# Shaping a nanobody against TolA

TolA is an inner membrane protein that helps maintain the cell envelope of Gram-negative bacteria. The site addressed here combined a helical face with neighboring strands and loops.

Target sequence: MNRKVYLLAATLLIGCQGNDQQSQKQKQEFRVVNSWANDFINAVMGDFSDINEYAGRSCTIRVHQPKGSHKITGMRVVEGDTRLCIAATKAIQAASDKGVLPLTPGPVGEEFPLDINP

Starting nanobody: QVQLQESGGGLVQAGGSLRLSCAASGRVLLLDSIAWFRQTPGKEREFVAAIRLADDSTLYADSVKGRLTISRGNAKNTVSLQMNVLKPDDTAVYYCAAKPLGFSRRYRYWGQGTQVTVSS

Computed backbone of the complex, before any changes:
């Protein structure tokens, strides 16, 4: 194989590597946020043992959690089933009061929706 | 809030191929997975395939294994469904759907759908 074919292959690798780097960065952000979400759920589930009684219902809560804090400073029910939303709000507040909520990662920011659809 | 837009549907002869694309916009980092569903008139929506955004792991309905492939698209926040060896039974409206991270077991966000028609 001559050196011109090698240069074409190197050019393709650089182009593919560029797309791979952006794809890997985005995938890493999904992994970080996914890991955080799982930790958040686990922390809240400590005070939400009856969540399965609300199967089929939904609730959306907007949460404000400052960077560097294990506690929230605001919650607002956006929409959903009243009983589920009350129970979810209480569970999230309890986890916050205990200081067991994970720190929010940079990509999430300080305000995020929490969708609850048991 | 997430918005989904499908593209790539159309008319194709049996044995042919199509590639569907789903573009997601909004708070997409708060999504767990993107999936394709399909629906024929008078029937419930049927799961086709899903891809998890954190690790690209995939899940397929038994009826489409080996013929349809879900993957990340080339453009940011896109997902593709490559459809090969198409059969008339694959005729349906195809919907892109997204499941949020967290306590959700449901696909909450839905596109408007794109028609796929496979002629014999």
């Amino acid at each position: 194989m001559n050196r011109k074919v090698y240069l074409l292959a190197a050019t393709l690798l650089i182009g593919c590597q560029g797309n791979d780097q952006q794809s890997q960065k985005q995938k890493q952000e999904f992994r970080v946020v996914n890991s955080w979400a799982n930790d958040f759920i686990n922390a809240v589930m400590g005070d939400f043992s009856d969540i399965n009684e609300y199967a089929g219902r939904s609730c959306t809560i907007r949460v404000h959690q400052p960077k560097g804090s294990h506690k929230i400073t605001g919650m607002r029910v956006v929409e959903g089933d009243t009983r589920l939303c009350i129970a979810a709000t209480k569970a999230i507040q309890a986890a916050s009061d205990k200081g067991v909520l994970p720190l929010t990662p940079g990509p999430v920011g300080e305000e995020f929706p929490l969708d609850i659809n048991p | 809030q997430v918005q989904l837009q499908e593209s790539g549907g159309g008319l194709v002869q049996a044995g042919g191929s199509l590639r569907l694309s789903c573009a997601a916009s909004g708070r997409v980092l708060l999504l767990d997975s993107i999936a394709w569903f399909r629906q024929t008139p008078g029937k419930e929506r049927e799961f086709v395939a899903a891809i998890r955004l954190a690790d690209d792991s995939t899940l397929y309905a038994d009826s489409v294994k080996g013929r349809l492939t879900i993957s990340r698209g080339n453009a940011k926040n896109t997902v593709s469904l490559q459809m090969n060896v198409l059969k008339p039974d694959d005729t349906a409206v195809y919907y892109c759907a997204a499941k949020p991270l967290g306590f959700s077991r449901r696909y909450r966000y839905w596109g408007q759908g794109t028609q796929v028609t496979v002629s014999s």

Numbering runs sequentially along each chain and follows no antibody scheme. Every structure and binding outcome here was predicted; nothing was measured. Each design was made from, and compared with, the best so far, called the incumbent.

## CDR2 and CDR3 across the site

The first design, L53W+P100R, changed binder Leu53, which lay against target Phe30, and binder Pro100, which rested on target Asp115. Predicted affinity fell sharply. Trp53 still met Phe30 and Arg100 formed a salt bridge with Asp115, but binder Ala54 lost contact with target Arg31. Added bulk or lost proline rigidity may have been responsible; the substitutions were not separated.

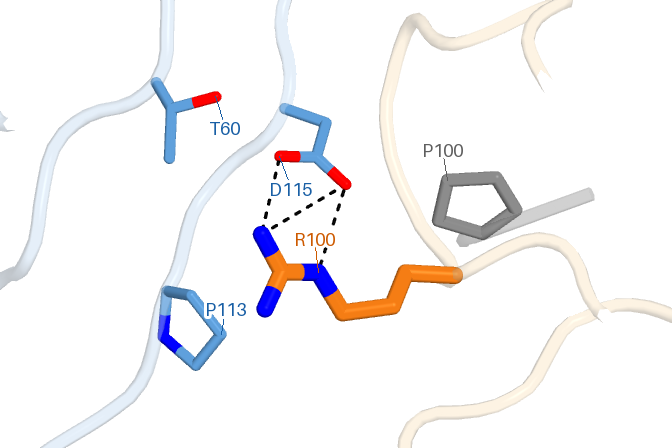
P100R beside target Pro113 and Asp115, with the old side chain gray, the new one orange and target residues blue. These views use one predicted model apiece and draw its polar contacts as dashes; only those that persist from model to model count as bonds in the text.

L101N replaced a CDR3 leucine touching Val33, Asn34 and Ala37 on the target helix. Computed binding held steady, and the incumbent stayed. Asn101 kept the Ala37 contact and hydrogen-bonded to Asn34, so new polar contacts may have offset lost hydrophobic ones.

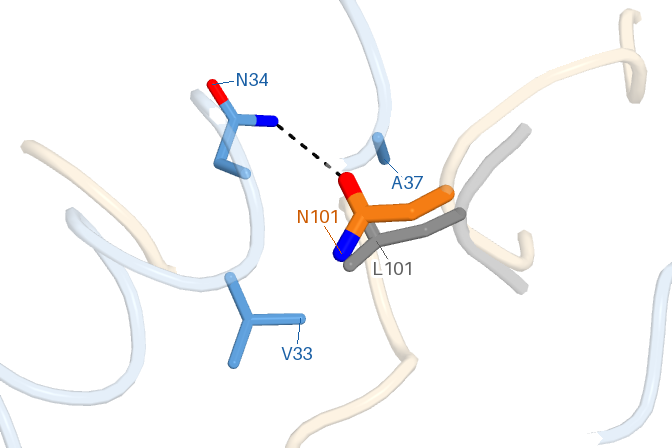
L101N with target Val33, Asn34 and Ala37.

Binder Ser104, hydrogen-bonded to target Asn117, became lysine in S104K. This design was predicted to bind more weakly. The longer side chain reached target Asn52 and Pro118 instead, apparently a poor trade.

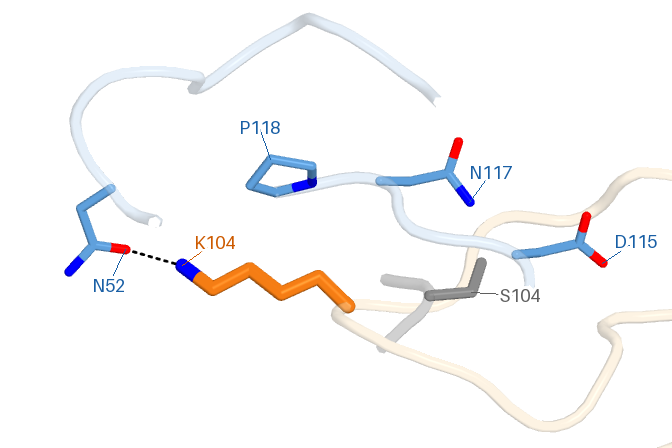
S104K among target Asn52, Asp115, Asn117 and Pro118.

A54V enlarged a CDR2 alanine that sat against target Phe30, Arg31 and Asn34. Predicted affinity rose, making this the incumbent. Val54 kept those neighbors while losing a backbone hydrogen bond to Arg31, which suggests that its extra methyl groups filled the space along the helix better.

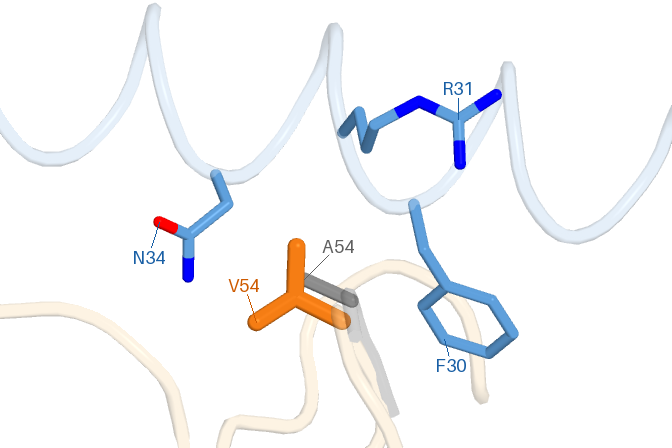
A54V against target Phe30, Arg31 and Asn34.

## CDR1 and CDR3 along the target strands

In CDR1, L30V shortened a leucine that contacted target Val108 and Pro113. Computed binding went down steeply. The nanobody could no longer be placed reliably, so no contacts were available to explain the loss.

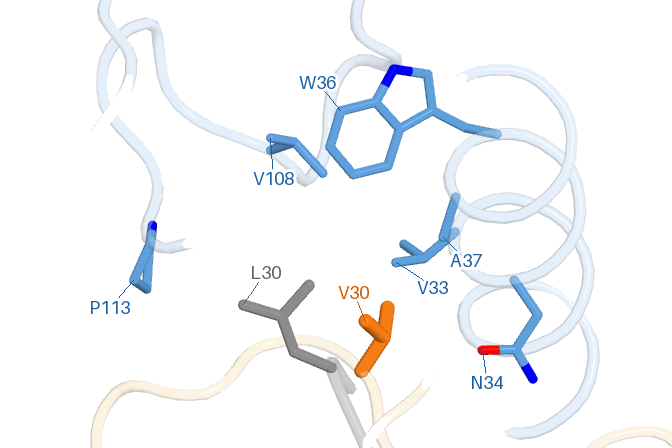
L30V with target Val33, Trp36, Val108 and Pro113.

R108H+Y109N altered binder Arg108, salt-bridged to target Glu79 and Asp115, and binder Tyr109, which grazed Asp115. Predicted affinity barely moved, and neither substitution was kept. His108 lay against target Asn117, while Asn109 found no lasting partner. New hydrogen bonds from binder Ser104 and Arg106 to the target backbone may have compensated for the missing salt bridges.

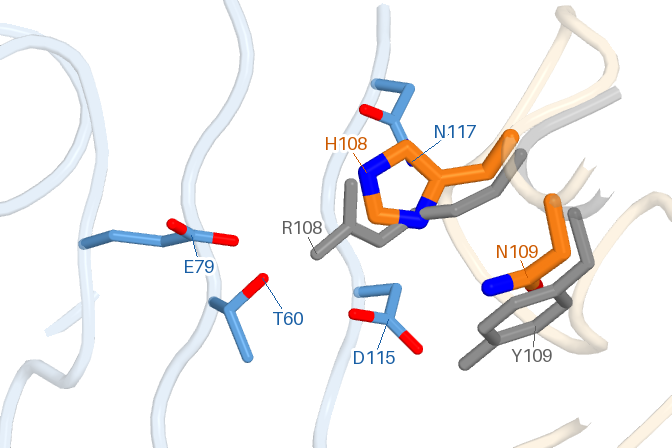
R108H+Y109N near target Thr60, Glu79, Asp115 and Asn117.

Binder Arg27 donated hydrogen bonds to the backbone of target Val108 and Glu111 before the substitution R27L. Computed binding was essentially unchanged, so arginine stayed. Leu27 settled against target Pro113, perhaps substituting nonpolar contact for polar, and the same Ser104 and Arg106 bonds appeared.

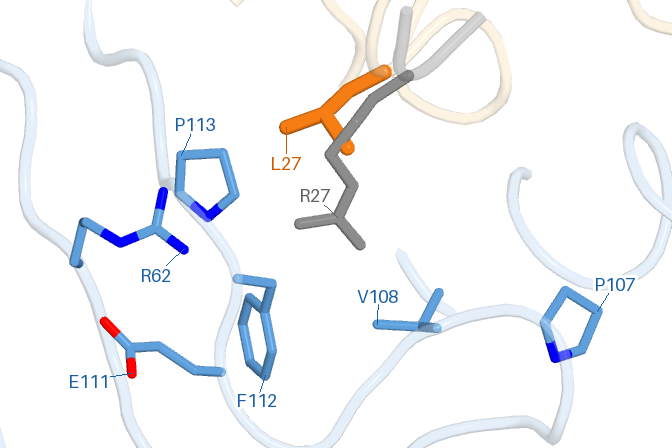
R27L near target Val108, Glu111, Phe112 and Pro113.

R106K exchanged a CDR3 arginine that only brushed target Gly56 and Asn117. The design was predicted to bind about equally well and was set aside. Lys106 leaned on Asn117 and preserved the charge, plausibly disturbing little.

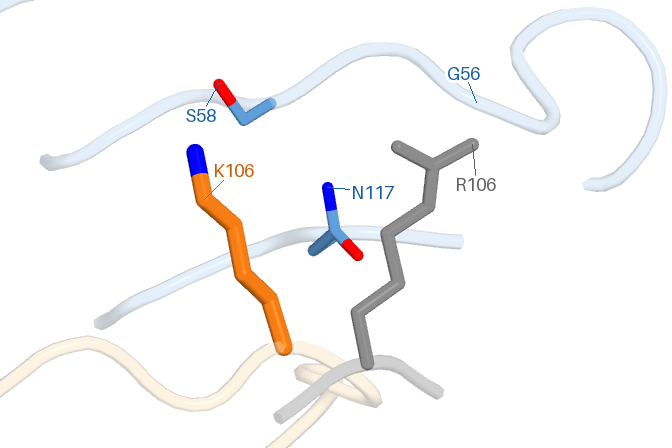
R106K beside target Gly56, Ser58 and Asn117.

S57D+R108K changed binder Ser57, which had no consistent target contact, and binder Arg108, the partner of target Glu79 and Asp115. Computed binding went up, and both substitutions joined A54V in the incumbent. Lys108 retained both salt bridges, pressed against Asp115 and hydrogen-bonded to target Thr60, whereas Asp57 remained unengaged. Lysine may suit this acidic patch, but neither substitution was tried alone.

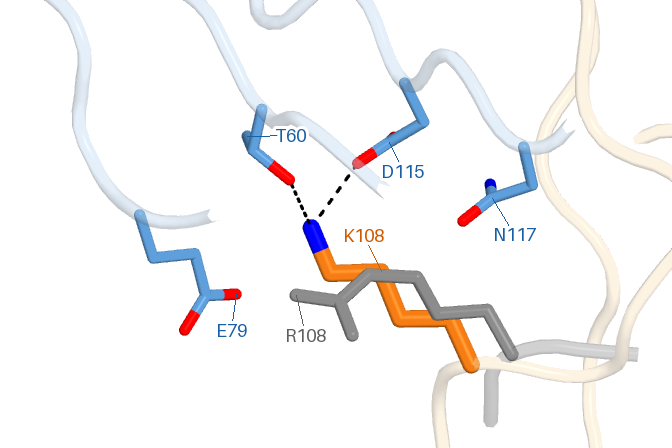
R108K with target Thr60, Glu79, Asp115 and Asn117.

R105V removed a CDR3 arginine lying against target Pro118. Predicted affinity stayed level, leaving the incumbent in place. Val105 made a backbone-to-backbone hydrogen bond with target Asn117, an interaction that probably asks little of the side chain.

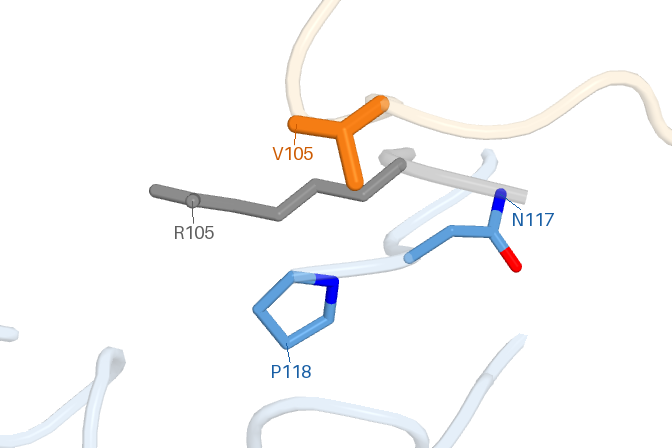
R105V next to target Asn117 and Pro118.

In D56G+P100E, the binder gave up Asp56, in light contact with target Lys27, and Pro100, seated on target Asp115. A large drop in predicted affinity followed. Gly56 had no stable contact, Glu100 put a negative charge near Asp115, and the binder's Ser104 and Lys108 lost hydrogen bonds to target Asn117 and Thr60. Repulsion is a plausible contributor. However, the design carrying a positive residue at 100 also fared badly, so losing proline may matter more, although both designs included another substitution.

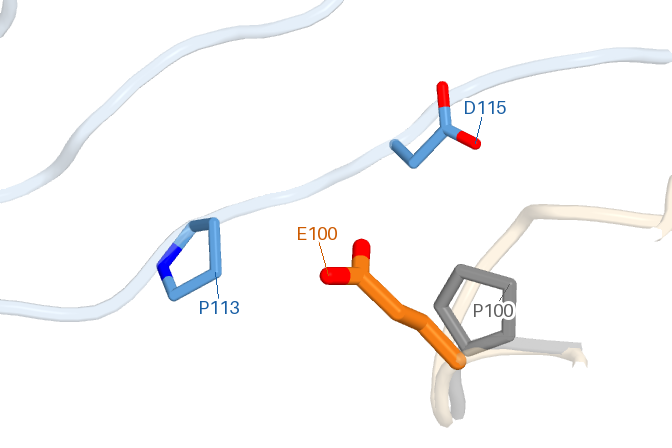
P100E beside target Pro113 and Asp115.

## The helical face and its borders

L29T placed threonine where a CDR1 leucine had nestled against target Glu29 and Phe30. Computed binding went down. Thr29 only skimmed those residues and target Val33 and Pro107, probably being too short and polar to cover the patch.

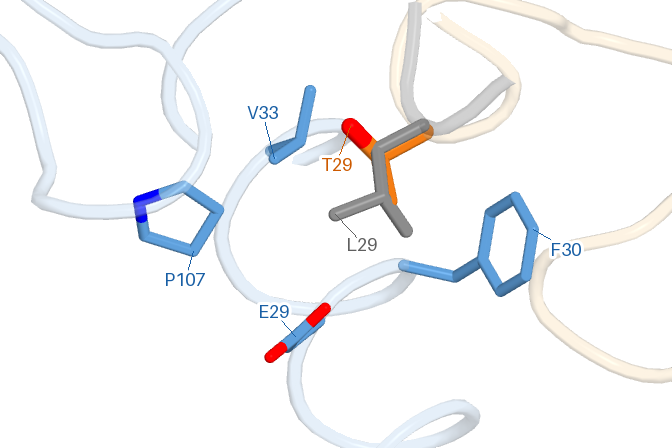
L29T with target Glu29, Phe30, Val33 and Pro107.

L29Y swapped the same leucine, with its Glu29 and Phe30 contacts, for an aromatic residue. This design was predicted to bind far more weakly. Tyr29 touched target Phe30 and Pro107 but no longer Glu29. With both smaller and larger replacements losing ground, leucine's shape and nonpolar character seemed to matter.

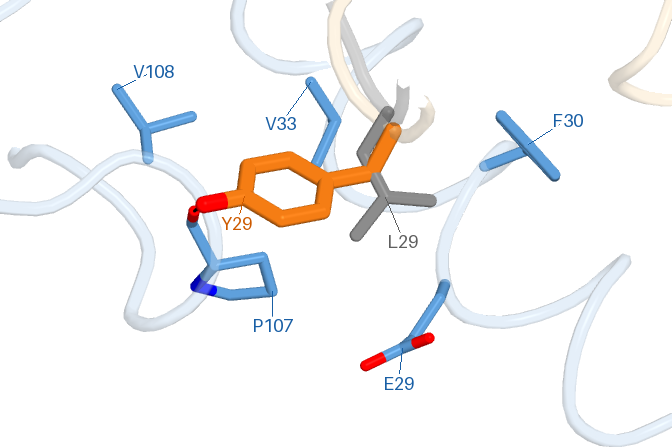
L29Y with target Glu29, Phe30, Pro107 and Val108.

G102L added a side chain to a CDR3 glycine that had scarcely reached target Ile41. Predicted affinity rose, and the design became the incumbent. Leu102 fitted against target Trp36, Ala37, Phe40 and Leu114, while binder Phe103 traded target Ile51 for Phe40. The leucine likely buried a hydrophobic hollow between helix and strand that glycine had left empty.

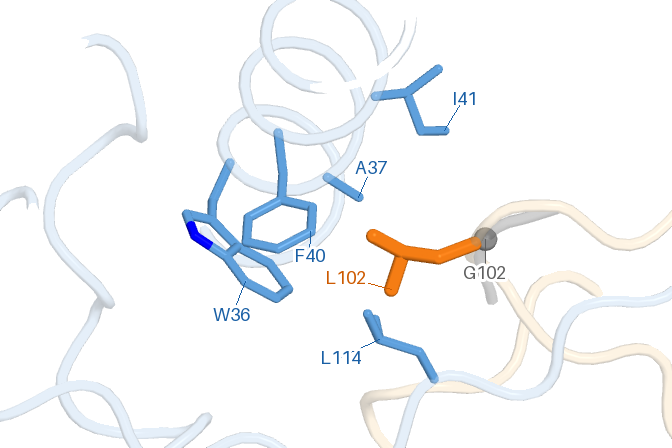
G102L among target Trp36, Ala37, Phe40, Ile41 and Leu114.

## The target edge from Pro113 to Asn117

S104A removed the hydroxyl from binder Ser104, which touched and hydrogen-bonded to target Asn117. Computed binding changed little, and serine was retained. Ala104 made only glancing contacts, but the backbones of binder Arg105 and Arg106 bonded to Asn117. Given the earlier lysine result, small size appeared more important here than the hydroxyl.

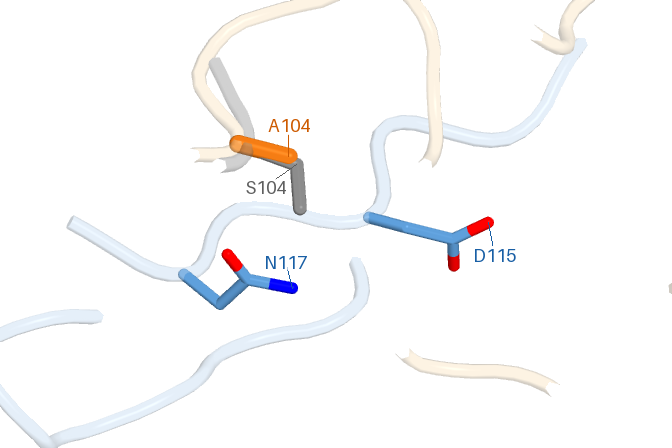
S104A near target Asp115 and Asn117.

Binder Tyr109, by now hydrogen-bonded to target Asp115, lost its side chain in Y109G. Predicted affinity was about the same, and the incumbent stood. Gly109 made no regular contact, and binder Lys108 shifted from target Thr60 and Asp115 toward Ser58 and Asn117. This polar surface seemed to offer interchangeable partners.

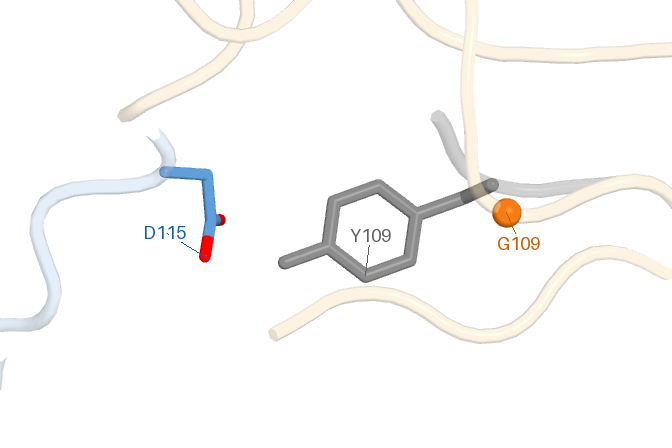
Y109G beside target Asp115.

L30K put a charged residue in place of the CDR1 leucine resting on target Pro113. Computed binding went down by a wide margin. Lys30 hydrogen-bonded to the Pro113 backbone, while binder Arg27 lost its bond to target Val108. Together with the valine result, this suggested a need for both leucine's reach and its hydrophobicity.

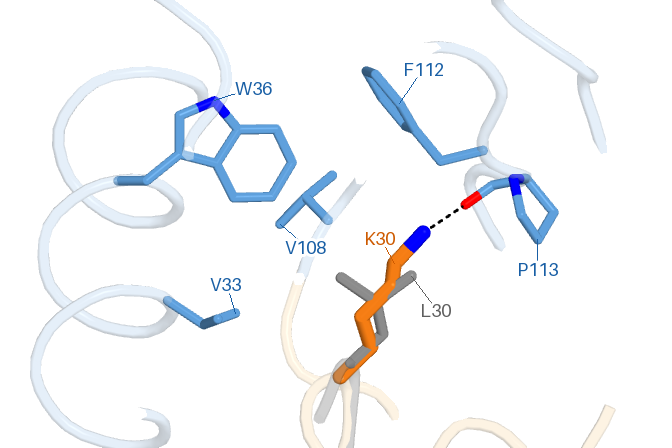
L30K with target Val33, Trp36, Val108, Phe112 and Pro113.

## The whole interface

The best design carried A54V+S57D+G102L+R108K. It was predicted to bind far more tightly than the starting nanobody, with a confidently modelled interface.

Final nanobody: QVQLQESGGGLVQAGGSLRLSCAASGRVLLLDSIAWFRQTPGKEREFVAAIRLVDDDTLYADSVKGRLTISRGNAKNTVSLQMNVLKPDDTAVYYCAAKPLLFSRRYKYWGQGTQVTVSS

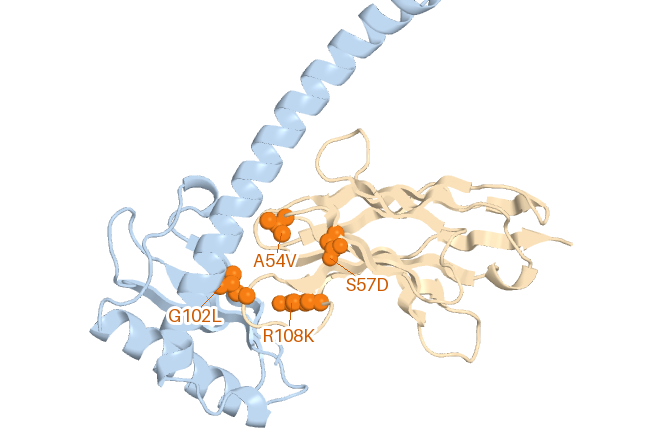
The final complex, with TolA pale blue, the nanobody pale orange and side chains that differ from the start as orange spheres.

The predictions favored closely fitted hydrophobic side chains along the TolA helix: binder Leu29 and Val54 around target Phe30, and binder Leu102 beside target Trp36 and Phe40. They also favored binder Leu30 against target Pro113. Binder Phe103 covered a broad nonpolar patch, though it was never varied.

Along the polar edge, they favored a small residue at binder position 104 and, in combination with Asp57, a lysine at 108 facing target Glu79 and Asp115. Binder positions 27, 101, 105, 106 and 109 tolerated the substitutions tried. The predictions argued against shrinking or adding polarity to Leu29 and Leu30, against a long charged residue at 104 and, less certainly, against replacing Pro100.